Interviewer: The target is ferredoxin from Actinomycetes: MARWSLEVDRDTCVGSGMCVSIAPDHFRLDAGTAEPVDGSVDPDDAVLEAAESCPMEAILVRDAAGERLAPEL

The starting nanobody, numbered sequentially along its chain, is: QVQLVESGGGSVQAGGSLRLSCAASGNVSSIASFGWFRQAPGKEREGVAALKVRSGSTYYADSVKGRFTVSLDNAKNTVYLQMNSLKPEDTALYYCAARERPPRDRRSTRFGPLYWGQGTQVTVSA

Structure prediction before any mutation:
Amino acid sequence: MARWSLEVDRDTCVGSGMCVSIAPDHFRLDAGTAEPVDGSVDPDDAVLEAAESCPMEAILVRDAAGERLAPEL
Amino acid sequence: QVQLVESGGGSVQAGGSLRLSCAASGNVSSIASFGWFRQAPGKEREGVAALKVRSGSTYYADSVKGRFTVSLDNAKNTVYLQMNSLKPEDTALYYCAARERPPRDRRSTRFGPLYWGQGTQVTVSA
């Protein structure tokens, strides 16, 4: 199964809960900071939407080959 | 790089207002977003507000929503935080942060570079 990887820059997470609202299966709030439920996930457009909506560009999504899917340019 | 200089902190009584400024200099054209963060004594640093430069979209922590407003003056490369109806619990060292766009090469697996200011103190007395 070709899985994506998730990474959150905890230094810049605003704690808005936006990514948890968009992709509740993949992100959780811990002490006001968003973090991945699992750093390796099945492909899911909600994960890309969460990363693109992140206010500080604090979510990084890579495909199975290690190339960046989000955030885009 | 990018340098960030905060100003506008100070002491105010509860119910008062302050306006923080964060002046960005250097390679500012590559900045994708600005954020305001704060840290009170004995507490973890927390995000307060953020602004995406291209879309103008803004985001706020629940604790400040409706009281604080973040804005950007593109001509001056300066981000503001207007803080109204201040409470003693808003007392903290406030930091400005800026995030550059990530490298164009998608094989690069790093976040865009992140810059922080030195912070400006806000003290709200009862």
């Amino acid at each position: 199964m070709a899985r994506w990887s998730l990474e959150v820059d905890r230094d810049t997470c605003v704690g808005s809960g936006m990514c948890v609202s968009i992709a509740p299966d993949h992100f959780r709030l811990d002490a006001g900071t968003a973090e991945p439920v699992d750093g390796s996930v099945d492909p899911d457009d909600a994960v890309l939407e969460a990363a693109e909506s992140c206010p500080m560009e604090a979510i990084l999504v890579r495909d199975a080959a290690g190339e960046r899917l989000a955030p885009e340019l | 790089q990018v340098q960030l200089v905060e100003s506008g902190g100070g002491s105010v009584q509860a119910g008062g207002s302050l306006r923080l400024s964060c002046a960005a200099s250097g390679n500012v054209s590559s900045i994708a977003s600005f954020g305001w963060f704060r840290q009170a004594p004995g507490k973890e640093r927390e995000g307060v507000a953020a602004l995406k430069v291209r879309s103008g979209s803004t985001y706020y922590a629940d604790s400040v929503k409706g009281r604080f407003t973040v804005s950007l003056d593109n001509a001056k490369n300066t981000v503001y935080l207007q803080m109204n109806s201040l409470k003693p619990e808003d007392t903290a060292l406030y930091y400005c942060a800026a995030r550059e766009r990530p490298p164009r090469d998608r094989r690069s697996t790093r976040f865009g570079p992140l810059y922080w200011g030195q912070g400006t103190q806000v003290t709200v007395s009862a």

Designer: Every structure and binding outcome here is computed rather than measured.

Interviewer: The first step pairs Y59D in CDR2 with T109H in CDR3. Would swapping the parent for this variant improve predicted binding?

Designer: No, it's a lateral change, so the parent stays. Binder D59 still rests against target M18 and P55, trading tyrosine's hydrogen bond to the S53 backbone for one to S16. Binder H109 keeps the bond to target R62, which uses main-chain atoms and needs no threonine.

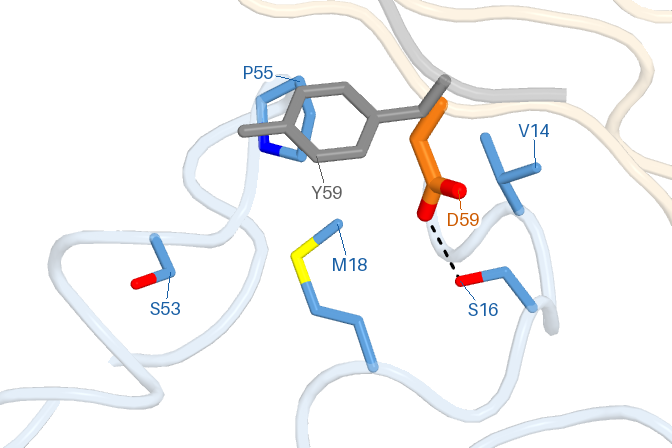
Y59D near target S16, M18, S53 and P55, with the old side chain gray, the new one orange and target residues blue. Each close-up shows one of several predicted models, with close polar atoms joined by dashes; some don't hold up in repeat predictions, and the text doesn't count them.

Interviewer: Is Y59W with R107S, in CDR3, predicted to be better, worse or a tie?

Designer: A tie. The tryptophan keeps target P55 and lies against V14 and S16 instead of M18 and S53. The short serine gives up arginine's contact with target E67 and only grazes G66. Neither lost grip seems essential.

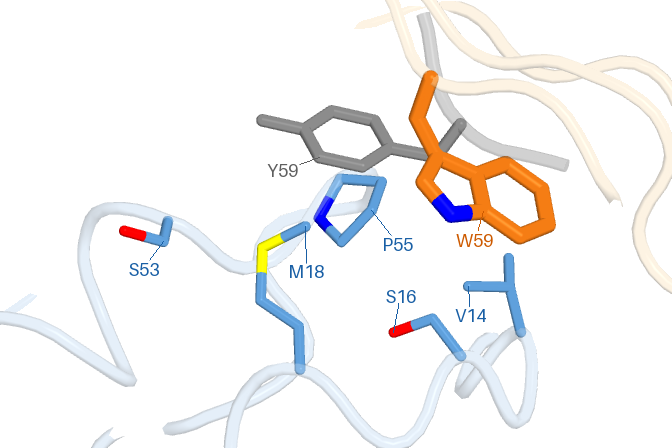
Y59W with target V14, S16, M18, S53 and P55.

Interviewer: Might A50L in CDR2 with R106M in CDR3 be expected to bind more poorly?

Designer: Yes, poorer binding is expected, and no reliable pose emerges. Binder A50 sat against target P55 and M56, where leucine may be too large. Binder R106 bonded to the backbone of target R68. Either replacement could be responsible.

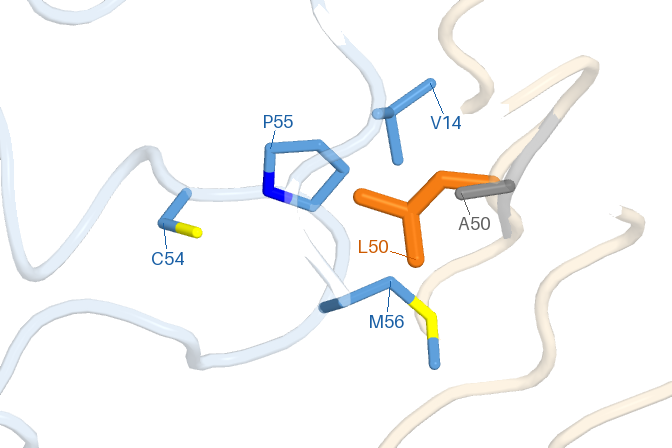
A50L laid onto the parent's pose, with target V14, C54, P55 and M56.

Interviewer: What is the expected outcome of R106Q with S108R, both in CDR3?

Designer: Likely comparable to the parent. Glutamine loses the hold on target R68, but binder R107 picks up a backbone bond to it. Position 108, which only brushed R68, now forms a salt bridge with target E67. The loop seems able to redistribute its contacts.

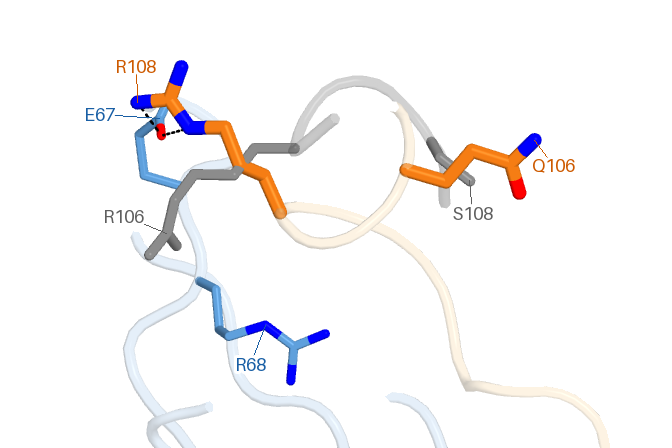
R106Q and S108R with target E67 and R68, the old binder laid onto the new pose.

Interviewer: Would Y59Q with A97Y, at the start of CDR3, improve on the parent?

Designer: No, the prediction is level. Glutamine keeps target M18 and P55 and hydrogen-bonds to S21 rather than S53. Tyrosine reaches target M56, which alanine hardly met, but the added contact brings no net gain.

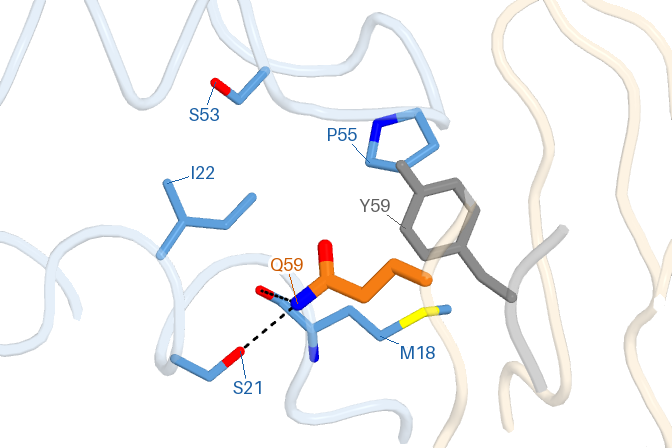
Y59Q with target M18, S21, I22, S53 and P55.

Interviewer: How would you tag S33W in CDR1 with R106K: better, worse or tie?

Designer: Worse, by prediction, with no dependable pose. Binder S33 lay against target M56, and tryptophan may not fit there. Lysine keeps the charge at 106, and that position has already tolerated glutamine, so I suspect the tryptophan, though it isn't isolated.

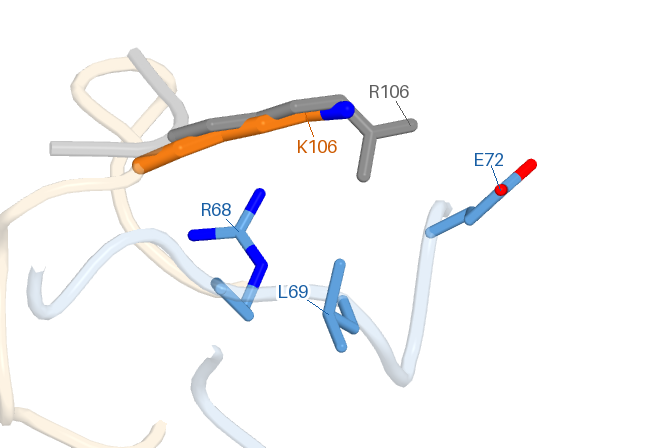
R106K with target R68, L69 and E72.

Interviewer: Might S33E with P102N, in CDR3, bind more poorly?

Designer: Yes, that is the expectation, and the placement is again uncertain. Glutamate would bring a longer, negative side chain near target M56 and the acidic E57. Asparagine removes a proline that leaned on target R68 and may have stiffened the loop. I can't separate the effects.

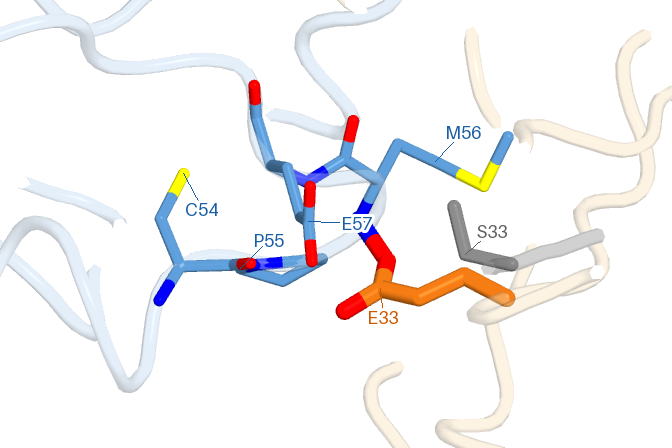
S33E with target C54, P55, M56 and E57.

Interviewer: What do you expect from S33D with Y59V?

Designer: Binding likely comparable to the parent's. Aspartate keeps target M56 and sits close to E57 despite their like charges, so charge alone probably doesn't explain the previous step. Valine gives up target M18 and S53 but covers V14, S16 and P55.

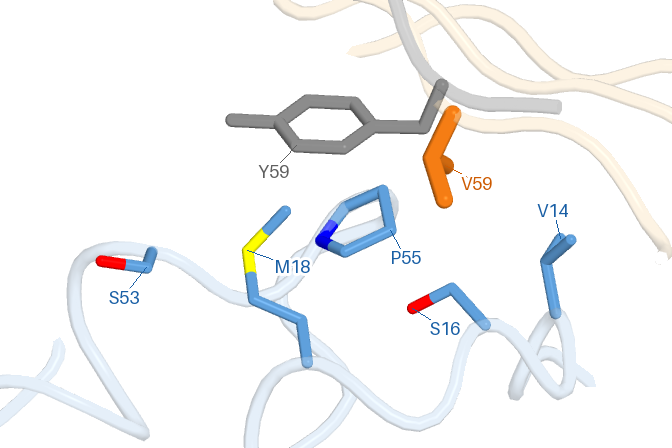
Y59V with target V14, S16, M18, S53 and P55.

Interviewer: Would we gain by adopting R106Q with R107A?

Designer: No, it's predicted to be a sideways move. Glutamine again lets go of target R68. Alanine leaves target E67, bonds to R68 through its backbone and touches L73. Apparently these two arginines can go when the main chain finds substitute contacts.

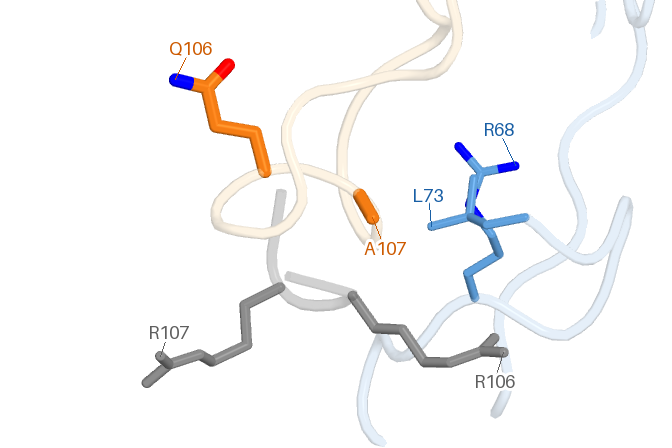
R106Q and R107A with target R68 and L73, the old binder laid onto the new pose.

Interviewer: Better, worse or tie for A32K in CDR1 with L114I in CDR3?

Designer: Better in the prediction, and this becomes the parent. Alanine scarcely reached target E57, whereas lysine forms a salt bridge with it and hydrogen-bonds to the E72 backbone. A long, positive side chain suits these acidic loops. Isoleucine touches target T12 as leucine did, so lysine is the likelier contributor, though both changed together.

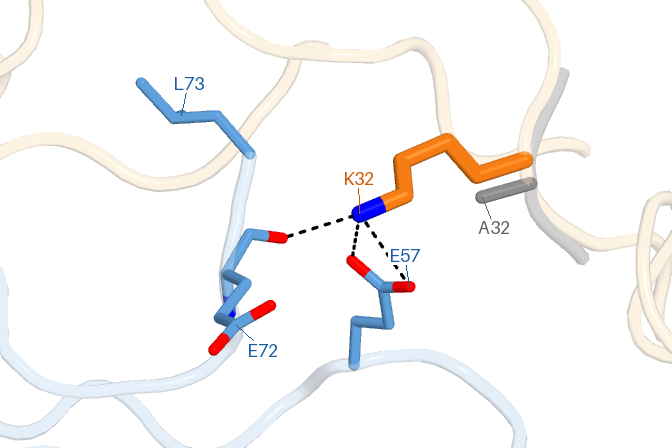
A32K with target E57, E72 and L73.

Interviewer: Should we expect poorer binding from S33K with F111M, in CDR3?

Designer: Yes, poorer binding is expected, and the pose shifts. In this parent, binder S33 bonds to the target P55 backbone and touches M56. Lysine abandons both for contacts that include salt bridges to E52 and E57. Phenylalanine spanned target E7 to D9 and A58 to L60, while methionine retains only L60. New salt bridges don't guarantee a gain.

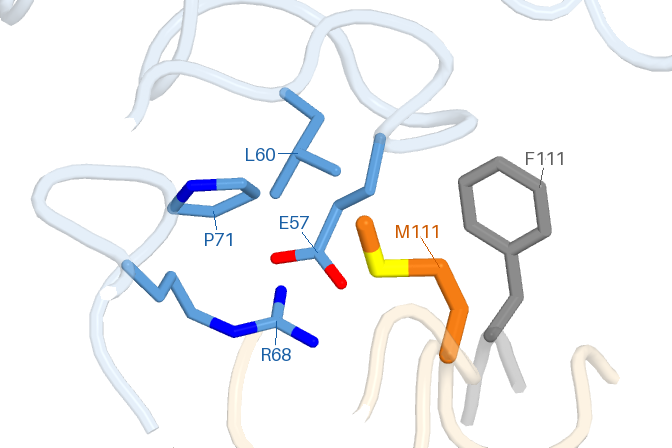
F111M with target E57, L60, R68 and P71, the old binder laid onto the new pose.

Interviewer: What is the outlook for A97R with R99V, both in CDR3?

Designer: Likely much impaired, with no trustworthy pose. Binder R99 made a salt bridge to target D9 and hydrogen bonds to T12 and the M56 backbone, which a valine side chain cannot do. Arginine at 97 also puts a charge beside the nonpolar target M56, where alanine made little contact. Both may hurt.

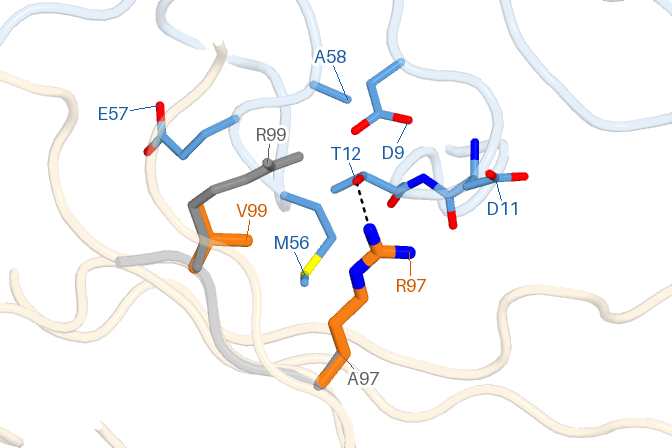
R99V and A97R with target D9, D11, T12, M56, E57 and A58.

Interviewer: Would K32A with P103S, in CDR3, be an improvement?

Designer: No, a predicted setback. Alanine forfeits the salt bridge to target E57 and the bond to E72. Serine gains a backbone bond to target R68, where proline only skimmed L73. This supports the value of binder K32, although losing the proline could also matter.

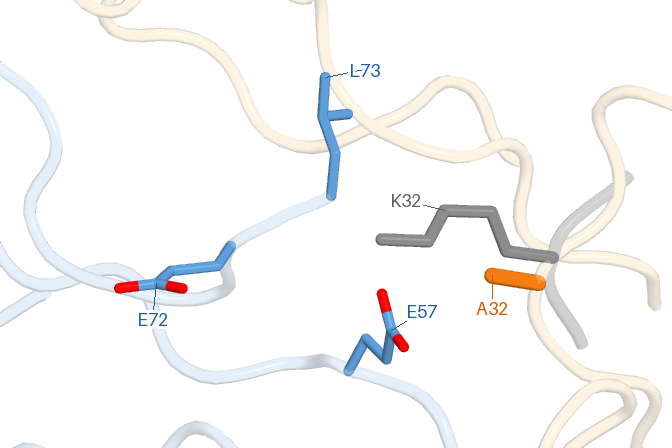
K32A with target E57, E72 and L73.

Interviewer: Which tag fits S33Y with P103R: better, worse or tie?

Designer: Worse, as modelled. Tyrosine lies across target P55, M56 and E57 and bonds to E57, but serine's bond to P55 goes. Binder K32 and K52 also lose their bonds to the target backbone, which suggests the ring displaces its neighbours. Arginine at 103 finds no lasting partner.

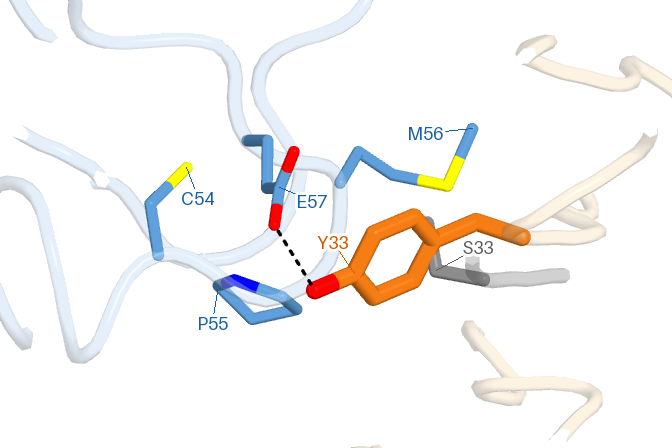
S33Y with target C54, P55, M56 and E57.

Interviewer: Might A50P with S108T weaken binding?

Designer: Yes, weaker binding is expected. Proline keeps target P55 and M56 and adds V14, while threonine gains a backbone bond to R68 and touches L73. However, binder K52 loses its bond to target C54, and binder R99 fits less closely against T12. Proline may distort its strand, but the contacts don't settle it.

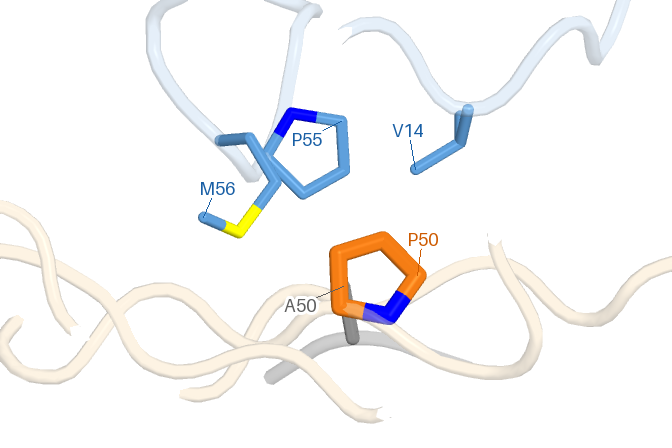
A50P with target V14, P55 and M56.

Interviewer: How should T109S with F111L compare with the parent?

Designer: Binding is likely improved, and both replacements carry forward. Serine keeps the backbone bond to target R62, adds hydrogen bonds to R62 and the G66 backbone, and nestles against E67 and R68. Leucine gives up target E7 to D9 and I59, keeps A58 and L60, and gains P71. The smaller pair may let CDR3 settle closer to these target loops.

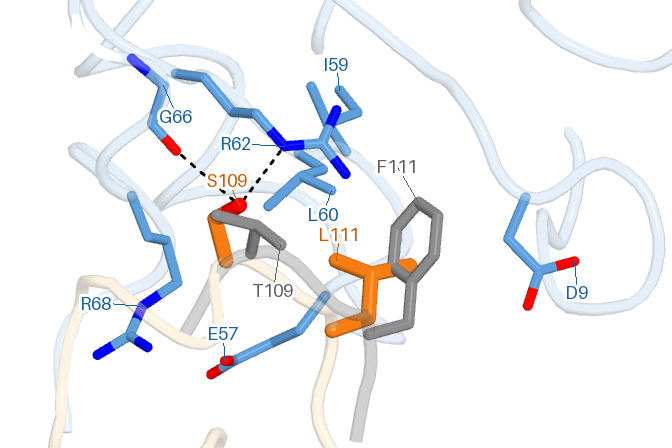
F111L and T109S with target D9, E57, I59, L60, R62, G66 and R68.

Interviewer: Would swapping in Y59F with P103I help?

Designer: No, a large setback is predicted. In this parent, binder Y59 bonds to the target V14 backbone. Phenylalanine lacks the hydroxyl and loses V14, keeping S16 and P55. Isoleucine preserves proline's backbone bond to target R68, though binder R106 no longer rests against that residue. Position 59 was tolerant earlier, so these modest changes don't explain the size of the drop.

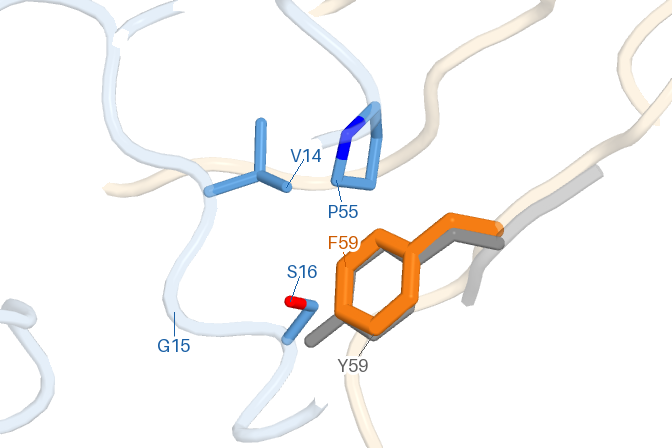
Y59F with target V14, G15, S16 and P55.

Interviewer: Better, worse or tie for R99K with L111Q?

Designer: Far worse, in the prediction. Lysine keeps the charge but loses target D9 and T12, and bonds to the E57 backbone instead of M56. Arginine's forked tip can presumably join partners that lysine cannot. Glutamine bonds to the target A58 backbone but loses P71, putting a polar group beside the nonpolar L60. Either could contribute.

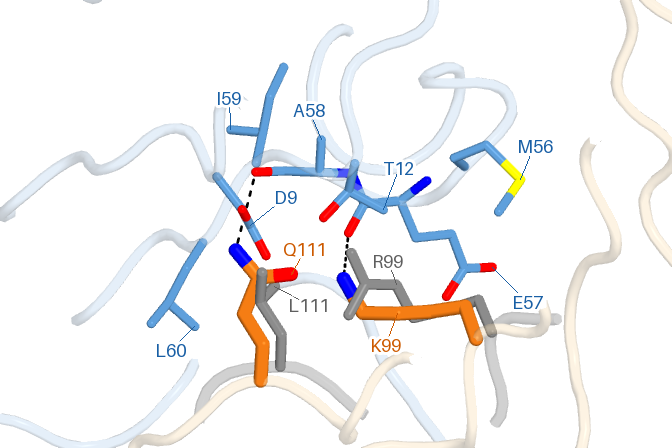
L111Q and R99K with target D9, T12, M56, E57, A58, I59 and L60.

Interviewer: Might V53T in CDR2 with S109A bind more poorly?

Designer: No, it should bind better in the model, and it becomes the parent. Alanine drops serine's extra hydrogen bonds but keeps the backbone bond to target R62 and the fit against R62, E67 and R68. Small size may matter more than the hydroxyl. Position 53 has no stable target contact before or after, though neighbouring binder R54 gains a bond to the target L73 backbone. The credit can't be divided.

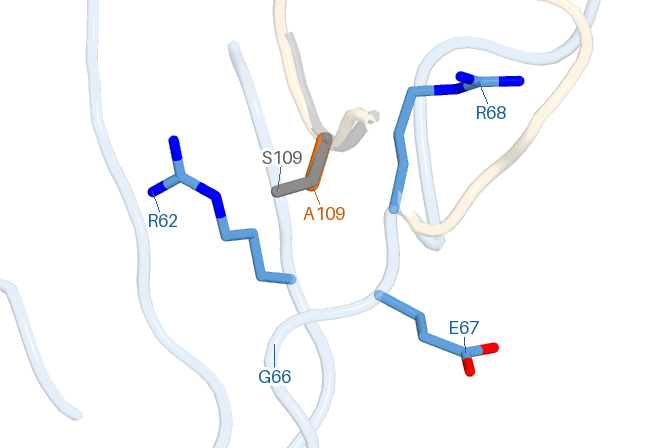
S109A with target R62, G66, E67 and R68.

Interviewer: Which design comes out best overall?

Designer: That one, carrying A32K, V53T, T109A, F111L and L114I. It has a confidently modelled interface and is predicted to bind far better than the start.

Its sequence is: QVQLVESGGGSVQAGGSLRLSCAASGNVSSIKSFGWFRQAPGKEREGVAALKTRSGSTYYADSVKGRFTVSLDNAKNTVYLQMNSLKPEDTALYYCAARERPPRDRRSARLGPIYWGQGTQVTVSA

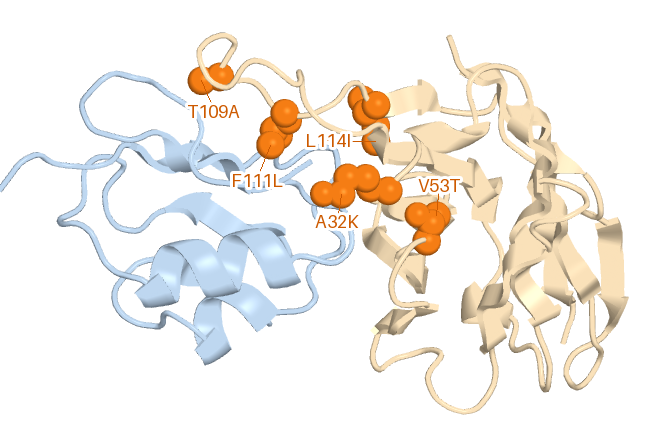
The final complex, with the target pale blue, the binder pale orange and side chains that differ from the start as orange spheres.

Interviewer: What does this target want from a binder?

Designer: The predictions favor small residues at binder 33 and 50 against the target's P55 and M56 loop, with framework F37 alongside. Around them they favor positive side chains that reach particular acids: binder K32 and K52 to target E57, and binder R99 to target D9, with its bonds to T12 and M56.

In CDR3, they favor a small residue at 109, bonded through its backbone to target R62, leucine at 111 against target A58, L60 and P71, and a branched nonpolar residue at 114 against target T12. Binder 106 to 108 allow some variety, as did 59 on the starting design.

They argue against long or bulky residues at 33, leucine or proline at 50, replacing R99, glutamine at 111, and disturbing the prolines at 102 and 103. Each warning comes from paired replacements, so it remains an inference.